The starting design was a nanobody modelled against a tRNA/helicase-type nucleic acid binding OB-fold protein from Methanohalobium. All structures and binding outcomes described here came from computation, not experiment. Residues are numbered sequentially along each chain, not by an antibody scheme.

Target sequence: MAFSLALISYSLFSIDDESGYVVGNVTAVNEKGDKFAVTIEDAEGYYEDEIGNQAGFGVENFTIVETEIVMGKKLKVTYTEIDGKVSAIRIEKYGN

Starting nanobody: EVQLVESGGGLVQAGGSLRLSCVASGIIVSESNMAWYRQPPGNERDWVATIVKSITVYADSVKGRFTVSRDNAKNTLYLQMNSLEPEDTATYYCWDIDNKIWGQGTLVTVSS

Predicted structure:
């Protein structure tokens, strides 16, 4: 019987990056405007293996909103996880 | 009334270090959401770092070189700046996110 619990590579979950960024086009904004999603085109950190998938973010009182969050706009979203939620820290227009 | 006073700026050679302080009154720094910004000469204010709860997040341009910390006993927010580059030349401001209060700023000049 081999339970080799295999030295689970805690390196998969030992990422101490609580922050990162996502670049993508807005695909959803809730009615209140405090939650939105993008399709991931480029990412660093938590989402770096999620190209093509959706990333959702909360807009909080600490979020730096430098551009409008509207359907189809390409954004760069700097984020962190706070209390189990993914929250935007800075939202900027992607590119010049 | 909330007041933030930055200090610790000055002239430093590239590769050097400085520690900026933001002394607060009217809030408790260890319980506040706060940020550092900088304004390079002739440019707009640009975000440097945010501290929310125990989490710090940095702009890409400073990640690995700058560190934010708090000193509860002194009611002070710090910005430790290492490996300074001429592009770090700016007036640095602390920002109380919750009350929307800026400090007056402290000038950092990094010479090559």
């Amino acid at each position: 019987m081999a339970f080799s619990l295999a030295l689970i590579s805690y390196s998969l979950f030992s990422i101490d990056d609580e922050s990162g960024y996502v670049v993508g086009n807005v695909t959803a904004v809730n009615e209140k405007g405090d939650k939105f999603a993008v399709t991931i085109e480029d990412a660093e950190g938590y989402y770096e293996d999620e190209i093509g998938n959706q990333a959702g973010f909360g807009v909080e009182n600490f979020t730096i909103v430098e551009t409008e969050i509207v359907m189809g706009k390409k954004l760069k979203v700097t984020y962190t996880e706070i209390d189990g939620k993914v929250s935007a820290i800075r939202i900027e227009k992607y590119g010049n | 009334e909330v007041q933030l006073v930055e200090s610790g700026g000055g002239l430093v050679q590239a590769g050097g270090s400085l520690r900026l302080s933001c002394v607060a009154s009217g809030i408790i720094v260890s319980e506040s959401n706060m940020a550092w910004y900088r304004q390079p000469p002739g440019n707009e204010r640009d975000w440097v770092a945010t501290i929310v709860k125990s989490i710090t997040v940095y702009a890409d341009s400073v990640k690995g070189r700058f560190t934010v910390s708090r000193d509860n006993a002194k009611n002070t927010l710090y910005l430790q700046m290492n490996s300074l580059e001429p592009e770090d030349t700016a007036t640095y401001y602390c920002w109380d996110i919750d009350n929307k209060i800026w400090g007056q700023g402290t000038l950092v000049t990094v010479s090559s």

The nanobody's CDR2 lay across the target's strands and neighbouring loops. V52 touched target F62 and I82, K53 formed a salt bridge with target D83, I55 rested on target T80 and I82, and V57 met target S19, T80 and I89. In CDR3, I97 leaned on target F62 and D98 hydrogen-bonded to target N61. Framework residues Y37 and W47 covered target I64, with W47 also reaching target I89 and R90, while binder D46, D60 and K63 paired with target R90, K76 and E44, respectively. Each variant was compared with the parent sequence, the best design up to that point.

With K53G+I55V, the complex was predicted to be less stable. Glycine removed the charge that had paired with target D83, and valine shortened the side chain lying on target T80 and I82. The variant could not be placed reliably, so the effects could not be separated, and neither substitution was kept.

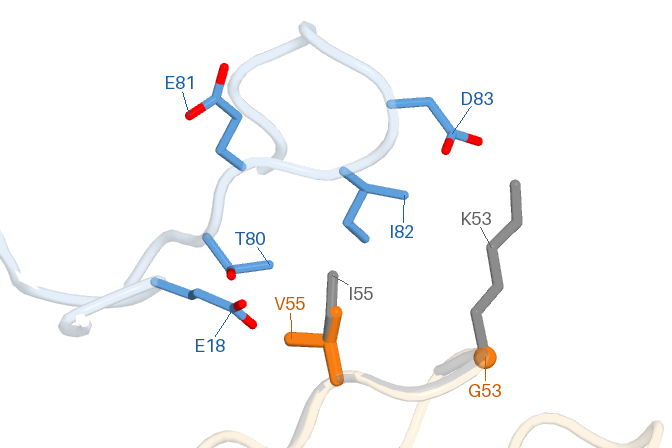
K53G+I55V laid onto the parent's pose near target T80, I82 and D83, with old side chains gray, new ones orange and target residues blue. Each close-up shows one of several predicted models, with close polar atoms joined by dashes; the text goes by what most predictions agree on, which may be fewer bonds.

The I55V+K100N variant was predicted to bind more tightly than its parent. V55 kept target T80 but no longer reached I82, and CDR3 position 100 had no lasting target contact before or after. Elsewhere, binder N33 gained target F62 and W95 gained target I64, while D46 lost its salt bridge and W47 left target I64 and I89. Neither substitution could be credited alone, though the result suggested that K53G had been the earlier liability. Both were carried forward.

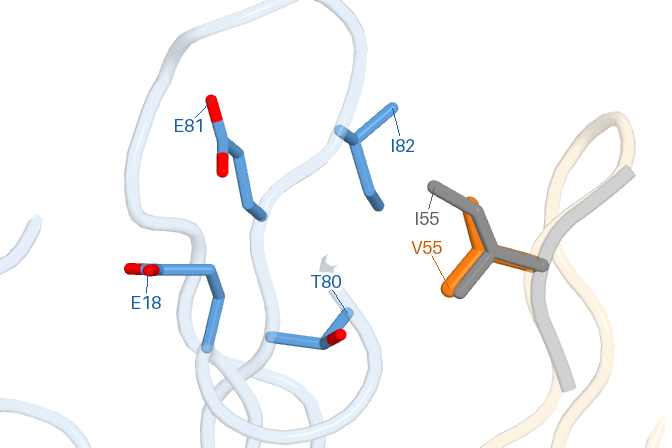
I55V beside target T80, E81 and I82.

The V52L change seemed to hurt predicted binding badly. Valine had sat against target F62 and I82, whereas leucine yielded no dependable binding mode. Since both are hydrophobic, leucine's extra length and different branching were the likely problem.

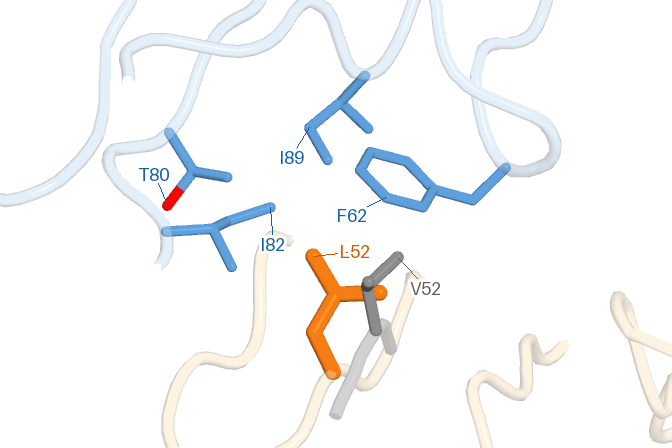
V52L among target F62, T80, I82 and I89.

Predicted binding under N33G+A35V was impaired. In CDR1, N33 had rested on target F62 and A35 had only grazed target I64. Glycine may have left a gap, or valine may have crowded its neighbours, but the variant's position was too uncertain to tell.

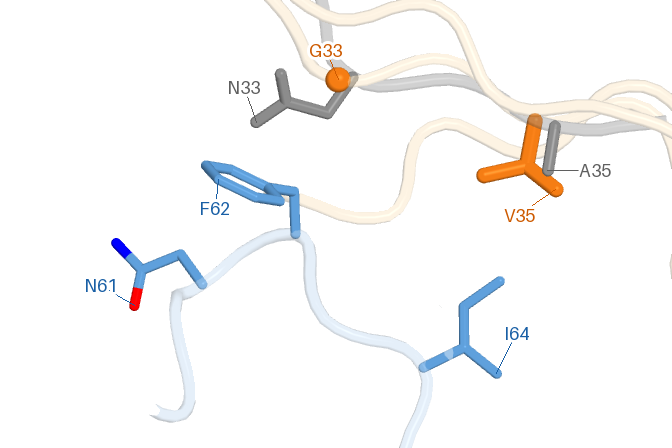
N33G+A35V near target N61, F62 and I64.

N33K+I97T made the nanobody a far worse binder in the model. Both original residues had touched target F62, and in this parent I97 also met target I64. No trustworthy pose emerged. A long charged lysine and a smaller, polar threonine could each have been a poor match for that nonpolar patch.

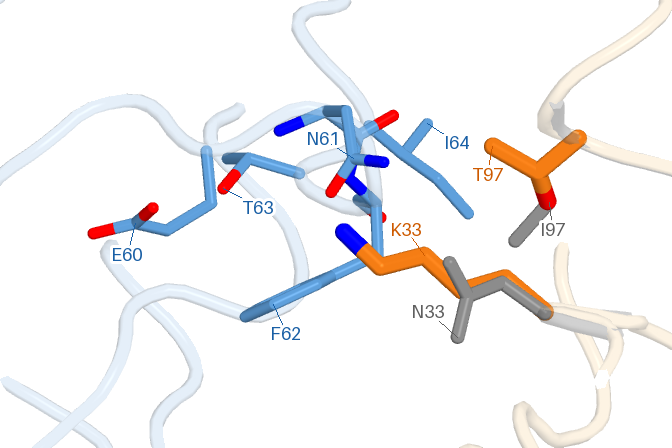
N33K+I97T superposed on the parent's pose beside target N61, F62 and I64.

When T50D was tried, modelled binding dropped steeply. T50, in CDR2, had lain against target I89, and the aspartate variant found no convincing placement. A carboxylate is costly to strip of water, and an isoleucine neighbour would probably offer nothing in return.

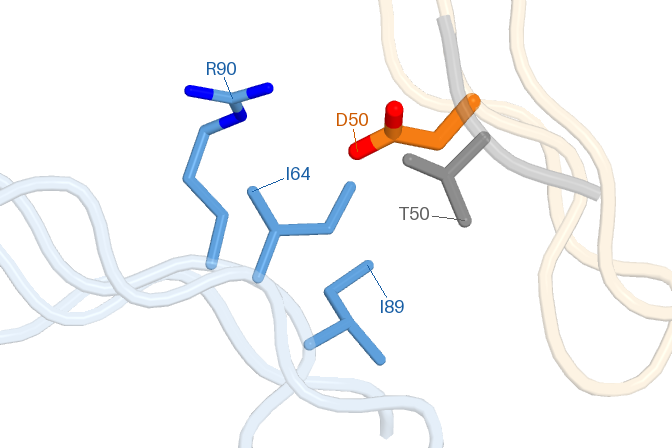
T50D near target I64, I89 and R90.

Assuming the binder acquired I97Y, the complex was expected to be far less stable. Isoleucine had bridged target F62 and I64, but with tyrosine the docking became uncertain. Although aromatic rings often pair well with phenylalanine, this one may have been too bulky for the space.

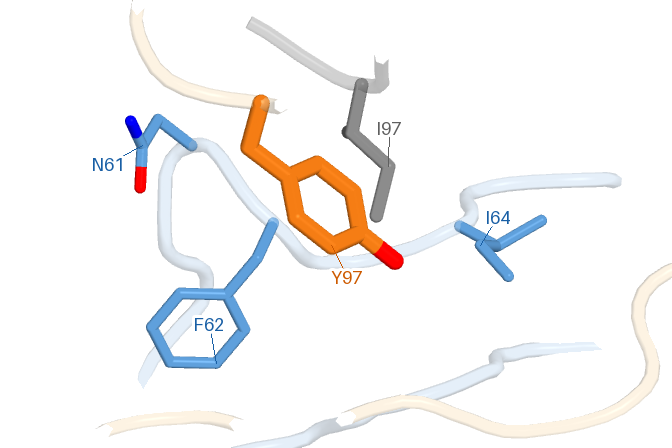
I97Y beside target N61, F62 and I64.

The V55T variant was computed to bind less tightly than the parent sequence. Threonine touched target T80 just as valine had, so the contacts alone did not explain the loss. The two have nearly the same shape, with a hydroxyl replacing a methyl, which suggested a preference for nonpolar surface here.

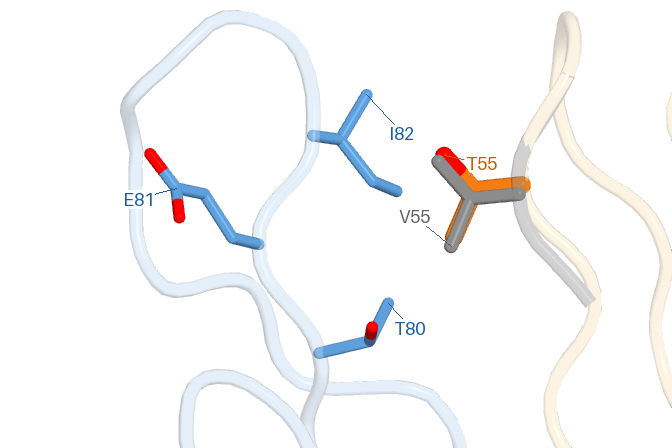
V55T next to target T80, E81 and I82.

V55P appeared to do severe harm to predicted binding. Valine's contact with target T80 gave way to an unresolved pose. Proline restricts the backbone and lacks an amide hydrogen, so it may have distorted this stretch of CDR2.

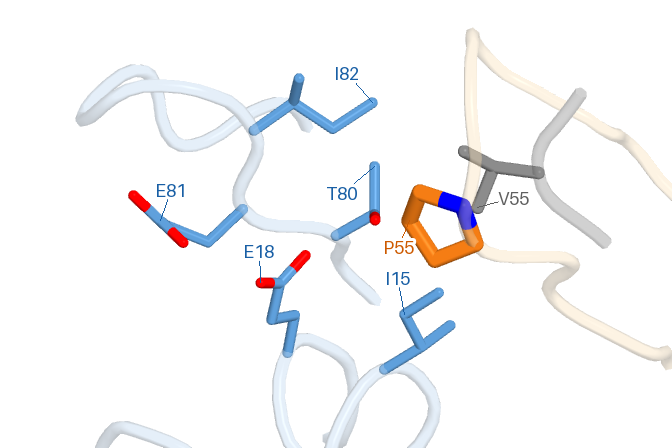
V55P near target E18, T80 and I82.

Under V52W, modelled binding was greatly impaired. The large indole replaced a compact contact with target F62 and I82, and no reliable arrangement was found. As with leucine, the original pose probably lacked room.

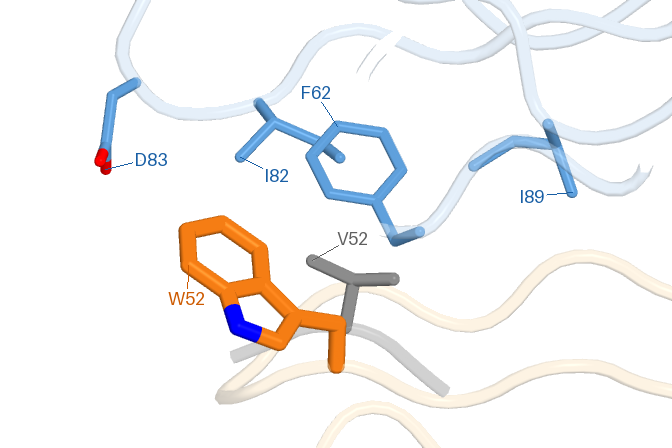
V52W overlaid on the parent's pose among target F62, I82, D83 and I89.

V55Q made the nanobody bind worse, according to the prediction. Where valine had rested on target T80, glutamine left the complex poorly defined. Its long, polar side chain plausibly suited the spot less well, in keeping with the threonine result.

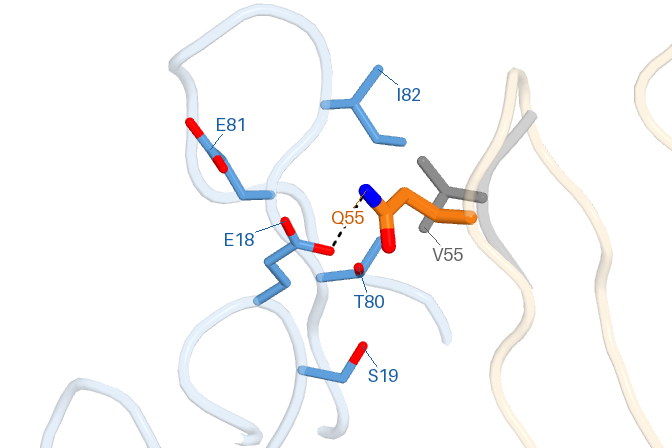
V55Q near target E18, S19, T80 and I82.

With I97W, binding fell sharply in the model. Isoleucine's fit against target F62 and I64 was replaced by no credible pose. Together with tyrosine, this suggested that the site could not accommodate large rings.

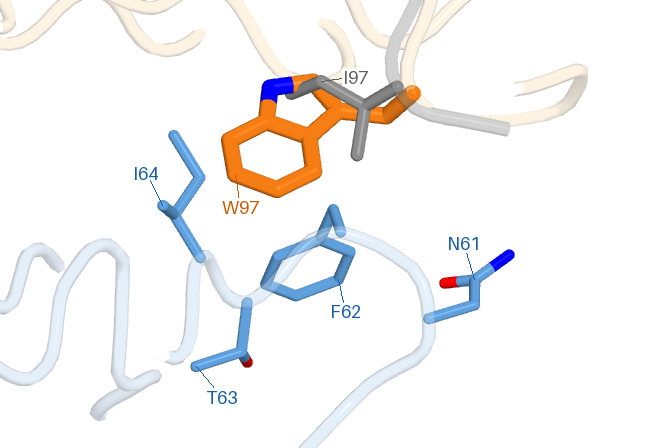
I97W laid onto the parent's pose near target F62, T63 and I64.

Given N33D, the complex was predicted to be much less stable. Asparagine had lain on target F62, while the aspartate variant could not be positioned with confidence. Because size hardly changed, the likely cause was the new negative charge or the loss of the amide's hydrogen-bond donor.

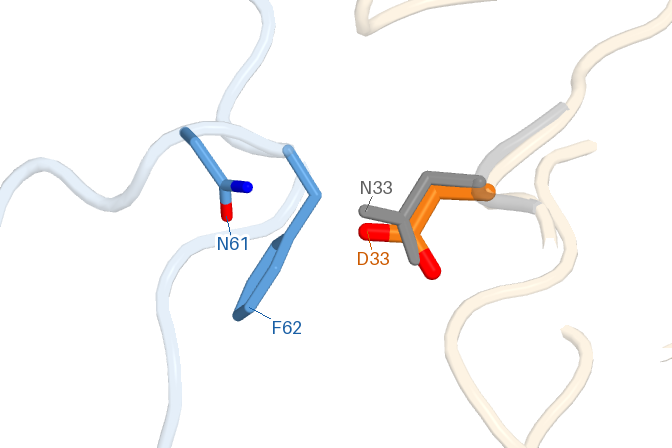
N33D superposed on the parent's pose beside target N61 and F62.

The V52F variant was predicted to bind far less tightly than the parent sequence. Valine's contacts with target F62 and I82 again gave way to an uncertain placement, reinforcing the inference that added hydrophobic bulk did not fit here.

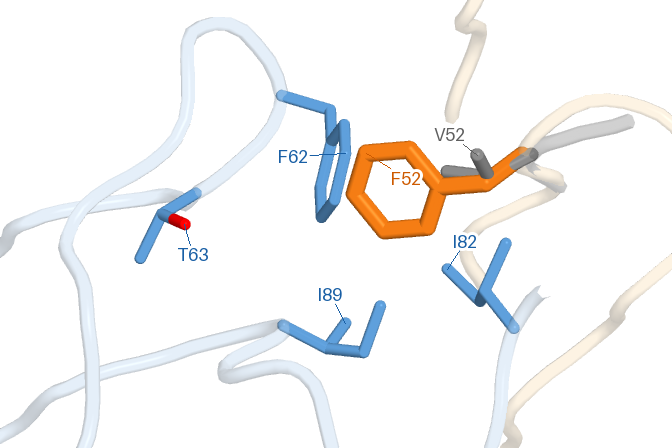
V52F overlaid on the parent's pose near target F62, I82 and I89.

The V52R change seemed to do little to predicted binding. However, the nanobody adopted a different pose, in which arginine had no persistent target contact. The result therefore did not show that arginine fitted valine's place against target F62 and I82, and the parent sequence was retained.

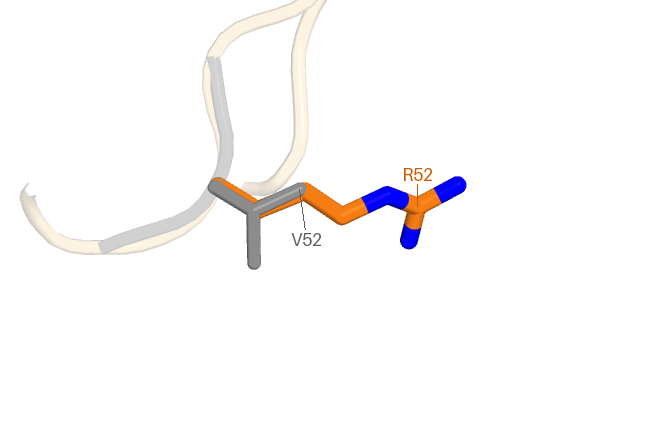
V52R, with the previous binder laid onto the new pose and no target residue close enough to draw.

Predicted binding under D98S was improved. In this parent, D98 only brushed target N61, whereas serine hydrogen-bonded to that residue's backbone, and binder N33 also gained a hydrogen bond to target N61. A small neutral hydroxyl probably approached the loop more easily than a carboxylate. D98S joined the parent sequence.

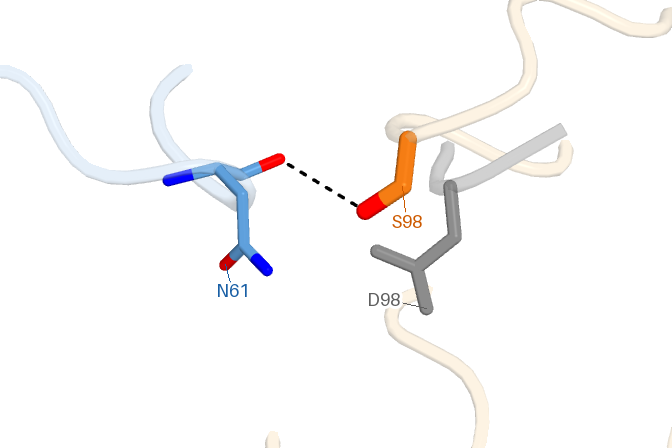
D98S beside target N61.

I28T made the nanobody a far better binder in the model. Neither isoleucine nor threonine at this CDR1 position touched the target consistently, so contacts did not account for the gain. An indirect effect on loop conformation was possible. The substitution was kept.

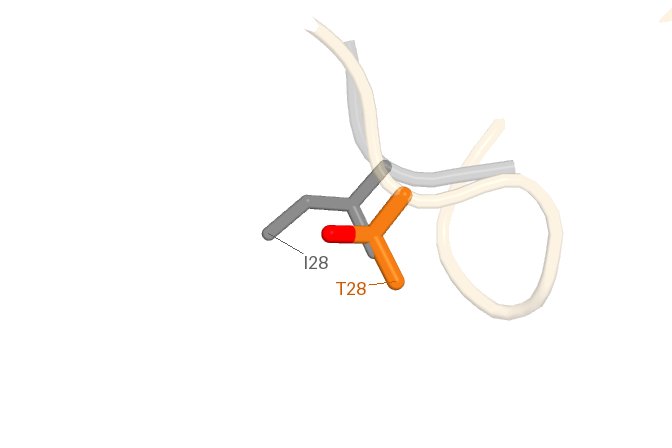
I28T, with no target residue close enough to draw.

The best design overall carried I28T+I55V+D98S+K100N. It was predicted to bind far better than the starting nanobody, although its modelled interface was only moderately confident.

Final nanobody: EVQLVESGGGLVQAGGSLRLSCVASGITVSESNMAWYRQPPGNERDWVATIVKSVTVYADSVKGRFTVSRDNAKNTLYLQMNSLEPEDTATYYCWDISNNIWGQGTLVTVSS

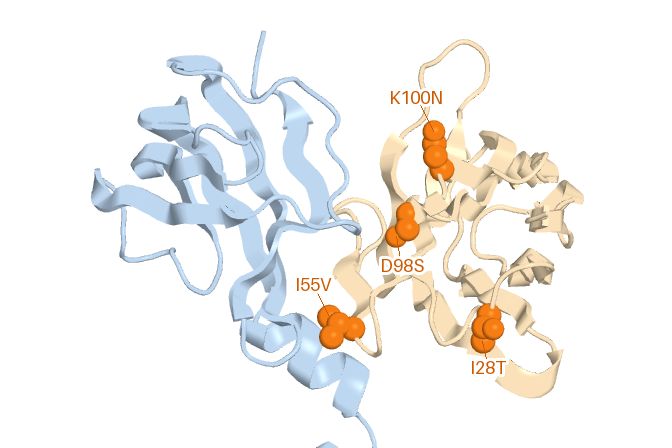
The whole final complex, with the target pale blue, the nanobody pale orange and side chains that differ from the start as orange spheres.

Against this target, the predictions favored compact side chains on the hydrophobic surface formed by target F62, I64, I82 and I89. Binder V52 met F62 and I82, I97 spanned F62 and I64, and T50 lay on I89. Target T80 was best served by a small nonpolar residue at binder position 55, with V57 alongside. The aromatics already present completed the surface: Y37 and W95 on target I64, and W47 on target T78 and R90.

At the loop around target N61, the predictions favored neutral hydrogen-bonding residues, namely binder N33 and S98. Binder Y37 also hydrogen-bonded to target E66, while K53 and K63 paired with target D83 and D16. Binder D60 ended close to the like-charged target E44, a possible weakness that went untested. Away from the interface, threonine was preferred to isoleucine at binder position 28. The predictions disfavored larger hydrophobic residues at binder position 52, aromatic rings at 97, aspartate at 33 or 50, and polar residues or proline at 55.